Researcher: The target is a winged helix DNA-binding protein from Sphingomonas: MAAIAARAASATDGHSDHVATAYRLYRERRARLQSFSQSFSIFGEPGWDILLEIYLADTIGRAMCVGTACLAADVAQTTGLRWLAKLEKIGLVLRQDDPTDGRRGLVMLTSRGRAEMERYLARIADEED

The starting antibody Fv, numbered sequentially along each chain, is: VH: EVQLVESGGGVVQPGRSLRLSCAASGFTFSKYLMHWVRQAPGKGPEWVAVIAFFDELTHSADSVKGRFTISRDNSFNTLYLQMNSLGPEDTAVYYCARDNVSQGSTSKTLKFGFWGQGTLVTVSS VL: QSVLTQPPSVSGAPGQRVTISCTGSSSNSGGLNEVHWYQQLPGRAPKLLIFDNDKRPSGVPDRFSGSKSGTSASLAITGLQTEDEAYYYCQSRSDSLNAQVFGGGTKVTVL

Structure prediction before any mutation:
């Protein structure tokens, strides 16, 4: 799921292209982890990594499976679920649980989460121009 | 002027495959989400699949998941739909549609702002 | 059976007002997510007419308007003209289906 094989050249367009900006952020964070071998334990923003994946899926109208969203953080599943619960508690995401199997539940961005992500992306897209 | 021209439709037997193409012009293709939407005779449209401006972020309707694959080639401004294991329920006009998403939108509902004229796919014995 | 229910047809005389309903529950919270409306002339592709419940794209006359409340959305056409004779479809995101969904359509007939 998170294996987005980027076409890096497409990220050069205008400052208001928030989806392109979000994709570049995703690629830059993964490049950092790949560049500092044996040091990935010093980088960690599990809540941000999960939120960024959920935002990208939201841009195409896709709610993510809870298990897939947790994998974005590259931490133990229980740690990922804890961060997902934090994101839900502060109102950025919403879960639709499967009572028989929590891994089959879906998670999606809320209206507040979308608005806050768009606000952030707008600020940093302008700075790049 | 935005133009979307679908091709590749035709009559096929059940179980066969077909590949649709959509040639785009009049806009920066690589900056837009793209969709396939189909419409069976006498029925309303049915969303089929969406692809982000890069070819790995996709989503499709459950009715076609595992059988249909949306893809794009930004070098040739072309959107594709690979349709495998076709059945009679797949008979429809297939439209290419450009998402009309403005940055900063808070809507969960994607907008199909521009549509091609469609290509007919008929699955019959 | 679509997630969104529309009447099969409505009619009106030129100059009159007609409304088209779109009812359903596309949000997990029990109402409708944002609703868009499309006009489809015979033999043509759909055209975006109203988006985000009540907004008009550039070029759409102000006699077309939309609204949404709870589980119901409405498209109104005032000053009905013969060129308004077409099919009209509503669209929303279904949270439970994880998909974009359309209503079955309403034929507007101008008498």

Modeller: All structures and binding effects here are computed predictions, not laboratory measurements.

Researcher: The first step is heavy-chain L57→I/L110→I. Both leucines rest against target I60, and L57 also meets target L56.

Modeller: The variant is predicted to bind far worse, so the starting design remains the baseline. The prediction cannot place it reliably on the target. Isoleucine branches closer to the backbone, which may spoil the fit at either site.

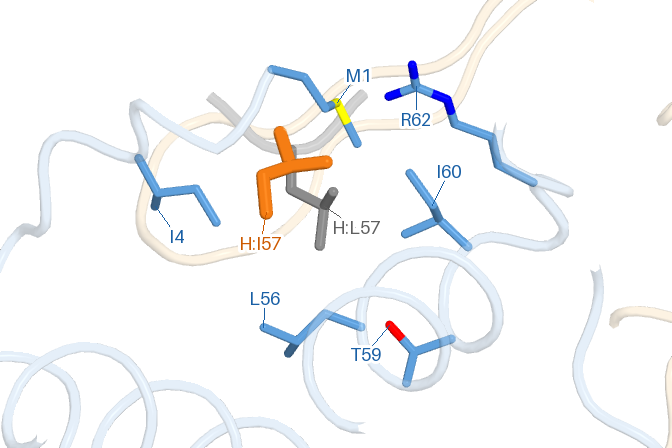
Heavy-chain L57→I, overlaid on the earlier pose near target L56 and I60, with the old side chain gray, the new orange and target residues blue. Here and below, any dashes link polar atoms that lie close in one sampled model; some don't hold up in repeat predictions, and the text doesn't count them.

Researcher: What about heavy-chain K108→R with light-chain S96→A? The lysine grazes target M108 and R114, while the serine has no lasting contact.

Modeller: The calculation favors this pair, which becomes the baseline. The pose shifts, and the arginine forms a salt bridge with target D58 and a hydrogen bond to the target L109 backbone. These may outweigh its proximity to positively charged target R114. The alanine only brushes target P99.

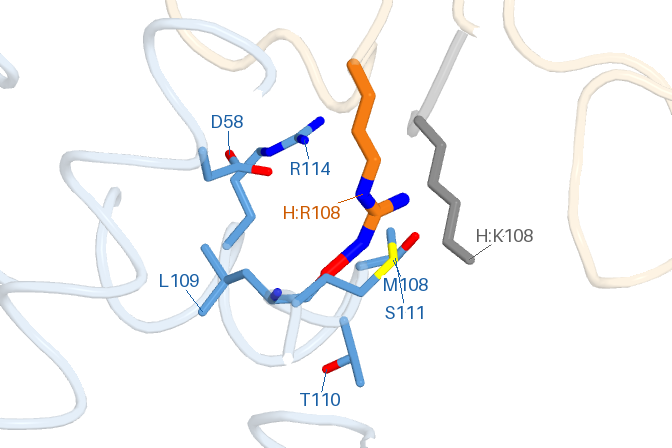
Heavy-chain K108→R near target D58, L109 and R114.

Researcher: Next is heavy-chain S102→G/L110→H, in CDR-H3. S102 makes no steady contact, and L110 sits against target I60.

Modeller: This is predicted to bind worse and is dropped. Histidine keeps the I60 contact and hydrogen-bonds to the target T59 backbone, while glycine skims target T12 and H15. A polar ring may suit I60 poorly, or glycine may loosen the loop.

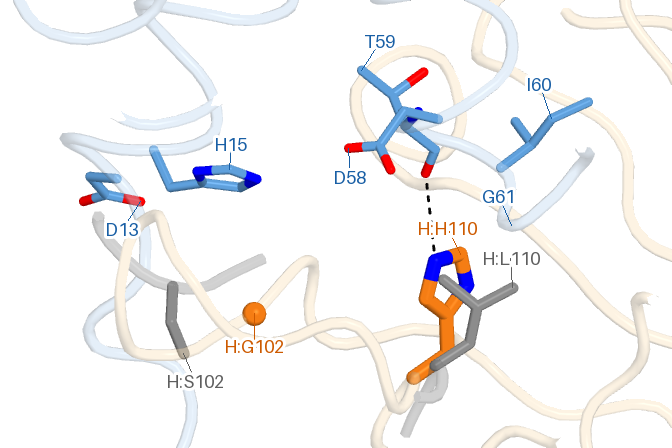
Heavy-chain S102→G/L110→H near target H15, T59 and I60.

Researcher: And heavy-chain S102→Q/Q103→I, where neither original residue holds onto the target?

Modeller: Predicted binding is about the same, and the baseline stays. Q102 remains free and I103 grazes target D17. As the pose moves, heavy-chain K31 gains a salt bridge to target D13, but hydrogen bonds to target R114 and L109 disappear, perhaps cancelling the gain.

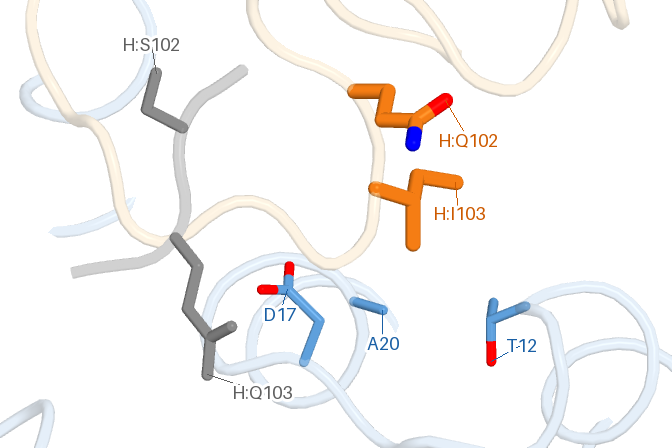
Heavy-chain S102→Q/Q103→I near target T12, D17 and A20, with the old binder overlaid on the new pose.

Researcher: Consider heavy-chain L57→F/D99→N. L57, in CDR-H2, touches target L56 and I60, whereas D99 has no regular partner.

Modeller: The result is predicted to bind better and is the new baseline. Phenylalanine reaches target Y23, Y26, E53 and L56, and heavy-chain A52 now meets Y23 too. A broad ring plausibly suits this tyrosine-rich helical surface. N99 makes no steady contact, though it could contribute indirectly.

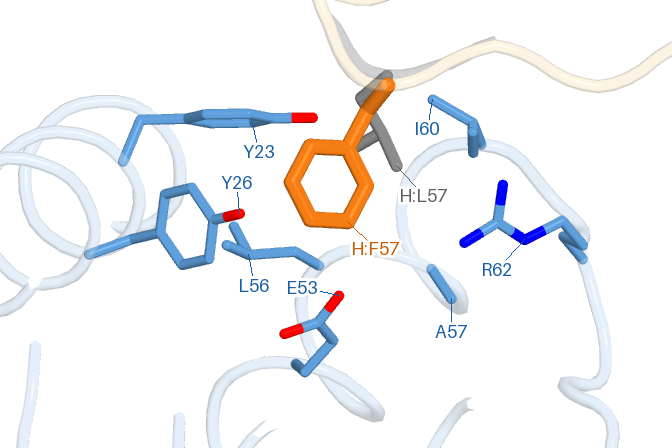
Heavy-chain L57→F among target Y23, Y26, E53 and L56.

Researcher: What happens with heavy-chain N100→T/S105→N? They lightly touch target D13 and R114, respectively.

Modeller: The calculation is essentially indifferent, so neither is kept. T100 has no stable contact, and N105 only brushes target T59, R114 and E118. Contacts gained at target D58 and G61 may offset those lost at G14 and H15.

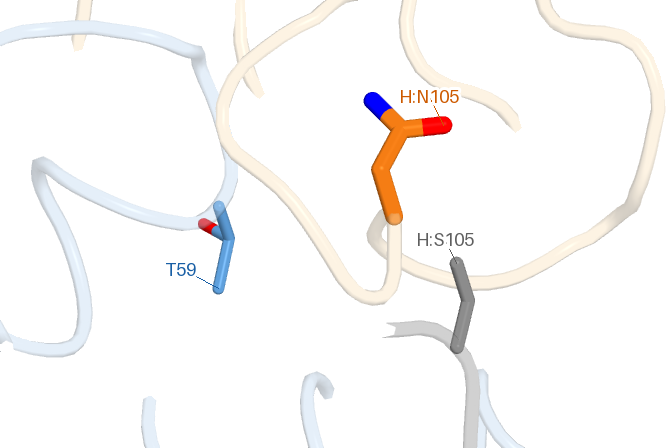
Heavy-chain S105→N near target T59, with the old binder overlaid on the new pose.

Researcher: Now heavy-chain L33→V/R108→H. L33 contacts target I60. R108 lies against target M108, bonds to the target L109 backbone and sits near target R114.

Modeller: This step is favored by the calculation, and both replacements enter the baseline. Valine still touches I60, while histidine settles against target H15 and R114. In the shifted pose, heavy-chain S105 forms a backbone-to-backbone hydrogen bond with H15, and heavy-chain F53 and L110 reach target S16 and G61, respectively. Mostly neutral histidine may ease repulsion from R114, though the smaller valine could also help.

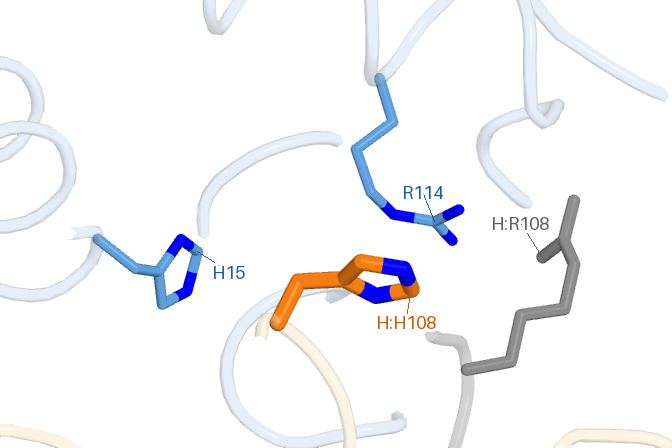
Heavy-chain R108→H beside target H15 and R114, with the old binder overlaid on the new pose.

Researcher: How about heavy-chain S105→T with light-chain N98→Y? S105 has that bond to target H15, and N98 touches target A63 and hydrogen-bonds to its backbone.

Modeller: The calculation strongly disfavors them, and they are discarded. Tyrosine contacts target A63 and L106 and bonds to target Q96, but both original hydrogen bonds vanish. The pose also moves, separating heavy-chain V33 from target I60. The added bulk may displace the binder from its anchors.

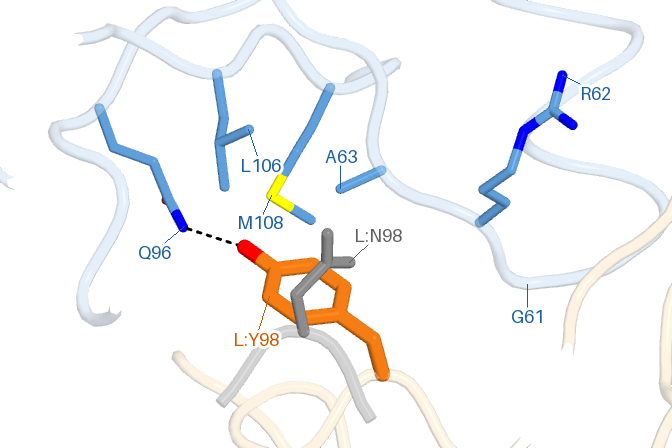
Light-chain N98→Y near target A63, Q96 and L106.

Researcher: Take heavy-chain N100→H with light-chain A96→V. The old residues just skim target H15 and P99, respectively.

Modeller: That variant is predicted to bind worse, leaving the baseline as it is. H100 finds no partner. Valine presses more fully on P99, but the pose shifts and loses contacts at target H15, S16 and G61. A local gain may be costing fit elsewhere.

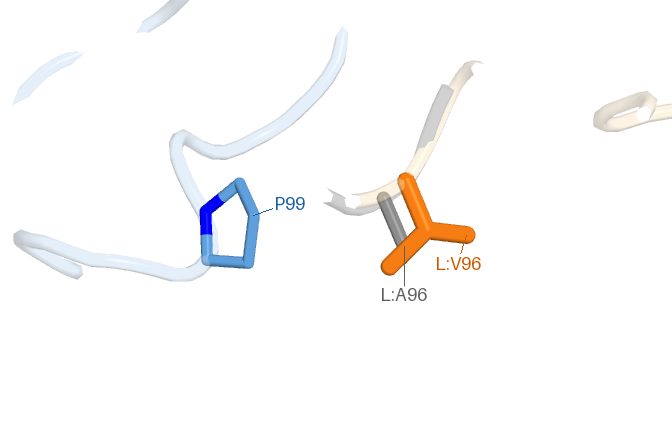
Light-chain A96→V beside target P99.

Researcher: Then heavy-chain S105→D/L110→K? S105 bonds to target H15, and L110 covers target I60 and G61.

Modeller: These charges are heavily disfavored by the calculation and are not retained. D105 loses steady contact. Lysine keeps the leucine's partners and bonds to the target T59 backbone, but gains no salt bridge, so partly burying its charge may be costly.

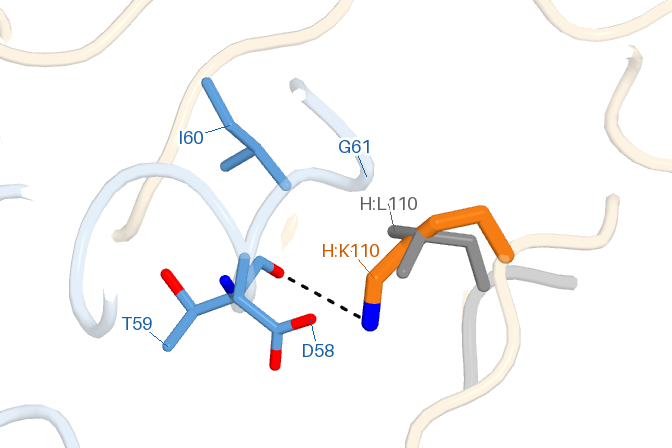
Heavy-chain L110→K near target T59, I60 and G61.

Researcher: What of heavy-chain F57→L/L110→H? F57 spans target Y23, Y26, E53, L56 and A57, while L110 meets target I60 and G61.

Modeller: The pair is predicted to bind much worse, so the baseline holds. Leucine reaches only target L56 and I60, giving up the tyrosines. Histidine adds hydrogen bonds to the target T59 and G61 backbones, while the bond to target H15 disappears. Those additions apparently cannot make up for the losses.

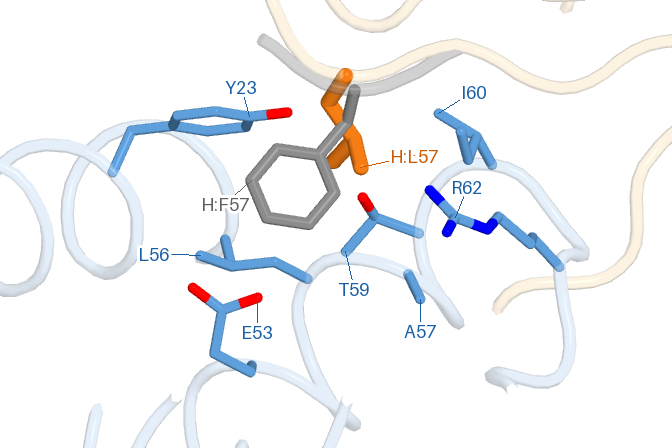
Heavy-chain F57→L near target Y23, L56 and I60.

Researcher: Next comes heavy-chain E56→L/S107→N. E56 leans on target Y23, and S107 grazes target H15.

Modeller: The calculation disfavors it, and it is set aside. Leucine contacts target Y26 instead. Asparagine sits more firmly against H15, perhaps crowding out that residue's backbone bond with heavy-chain S105, which is lost.

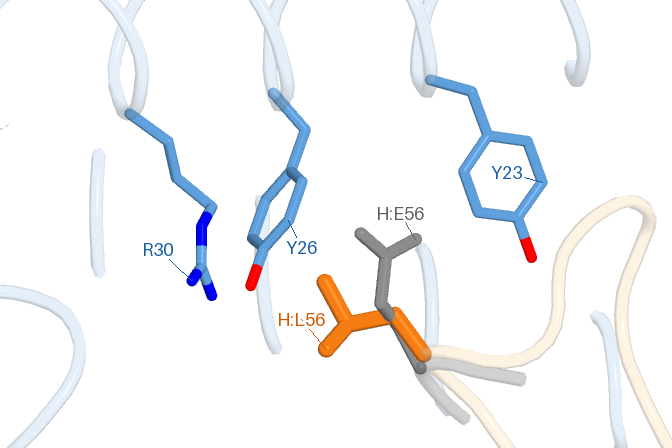
Heavy-chain E56→L near target Y23 and Y26.

Researcher: And light-chain R93→H/A96→Y, in CDR-L3? R93 hydrogen-bonds to the target G61 backbone, and A96 brushes target P99.

Modeller: This is predicted to bind far worse and goes no further. Histidine loses the bond, probably because it lacks arginine's reach. Tyrosine, despite its size, makes only a glancing contact with P99.

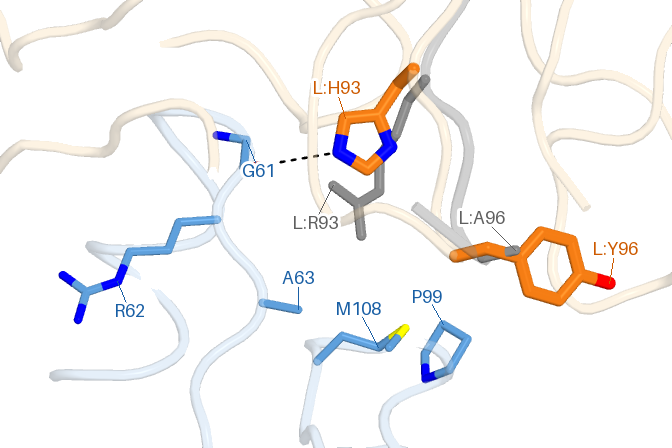
Light-chain R93→H/A96→Y near target G61 and P99.

Researcher: What about heavy-chain V33→L with light-chain N53→D? V33 touches target I60, and N53 has no persistent contact.

Modeller: The variant is disfavored by the calculation, and the baseline stands. Leucine still meets I60, and D53 stays unengaged. CDR-H2 gains contacts at target Y23 and R27, while those at target S16 and G61 go. Valine may allow better seating, although the added charge could also matter.

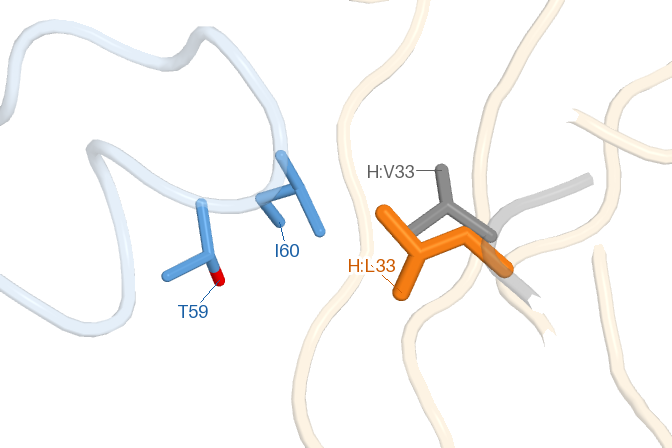
Heavy-chain V33→L near target T59 and I60.

Researcher: Consider heavy-chain E56→S with light-chain A96→S. E56 rests on target Y23, and A96 skims target P99.

Modeller: Predicted binding hardly changes, and the baseline is retained. Heavy-chain S56 only grazes Y23, which also loses its contact with heavy-chain F57. Light-chain S96 brushes target Q96, and light-chain D95 gains target M108. Neither replaced side chain seems essential.

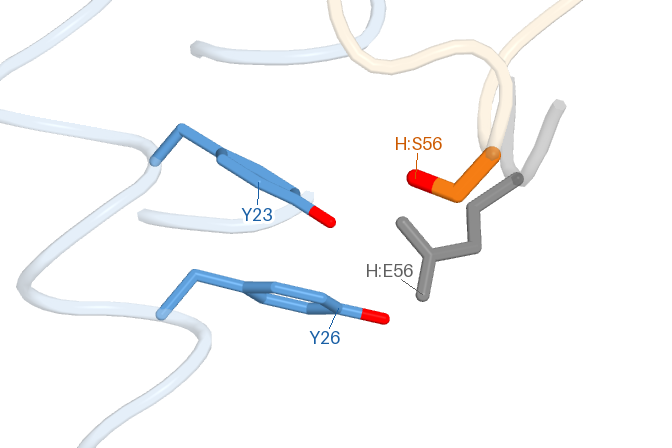
Heavy-chain E56→S near target Y23 and Y26.

Researcher: Which design comes out best overall?

Modeller: The one carrying heavy-chain L33→V/L57→F/D99→N/K108→H and light-chain S96→A. It has a confidently modelled interface and is predicted to bind far better than the start: VH: EVQLVESGGGVVQPGRSLRLSCAASGFTFSKYVMHWVRQAPGKGPEWVAVIAFFDEFTHSADSVKGRFTISRDNSFNTLYLQMNSLGPEDTAVYYCARNNVSQGSTSHTLKFGFWGQGTLVTVSS VL: QSVLTQPPSVSGAPGQRVTISCTGSSSNSGGLNEVHWYQQLPGRAPKLLIFDNDKRPSGVPDRFSGSKSGTSASLAITGLQTEDEAYYYCQSRSDALNAQVFGGGTKVTVL

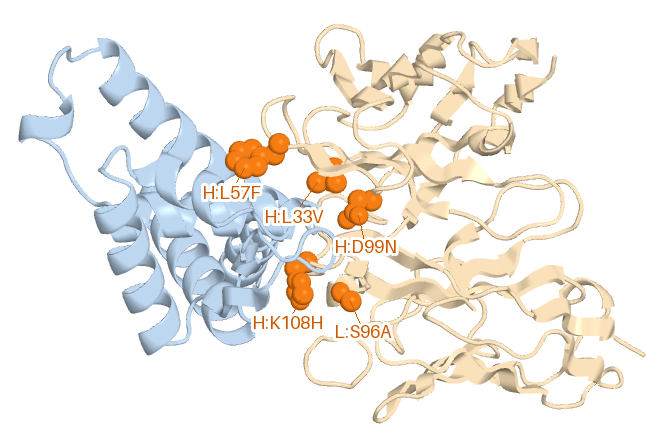
The final complex, with the target pale blue, the binder pale orange and side chains that differ from the start as orange spheres.

Researcher: So what does this target want from a binder?

Modeller: Replacements come in pairs, so individual preferences are inferences. The predictions favor aromatic heavy-chain residues on the target's helices: F53 against S16, V19 and A20, F54 against Y23, and F57 across Y23, Y26 and L56. Around target I60 they favor nonpolar heavy-chain V33, V50 and L110. Beside target H15 and R114, they favor histidine at heavy-chain 108, with serine at 105 for the backbone bond.

The favored designs also keep light-chain N28, R93 and N98, which hydrogen-bond to target Q96 and the backbones of G61 and A63, respectively. Variants with bulk at light-chain 96 or 98, a shorter residue at light-chain 93, or isoleucine, histidine or lysine at heavy-chain 110 are all disfavored, even when they add contacts.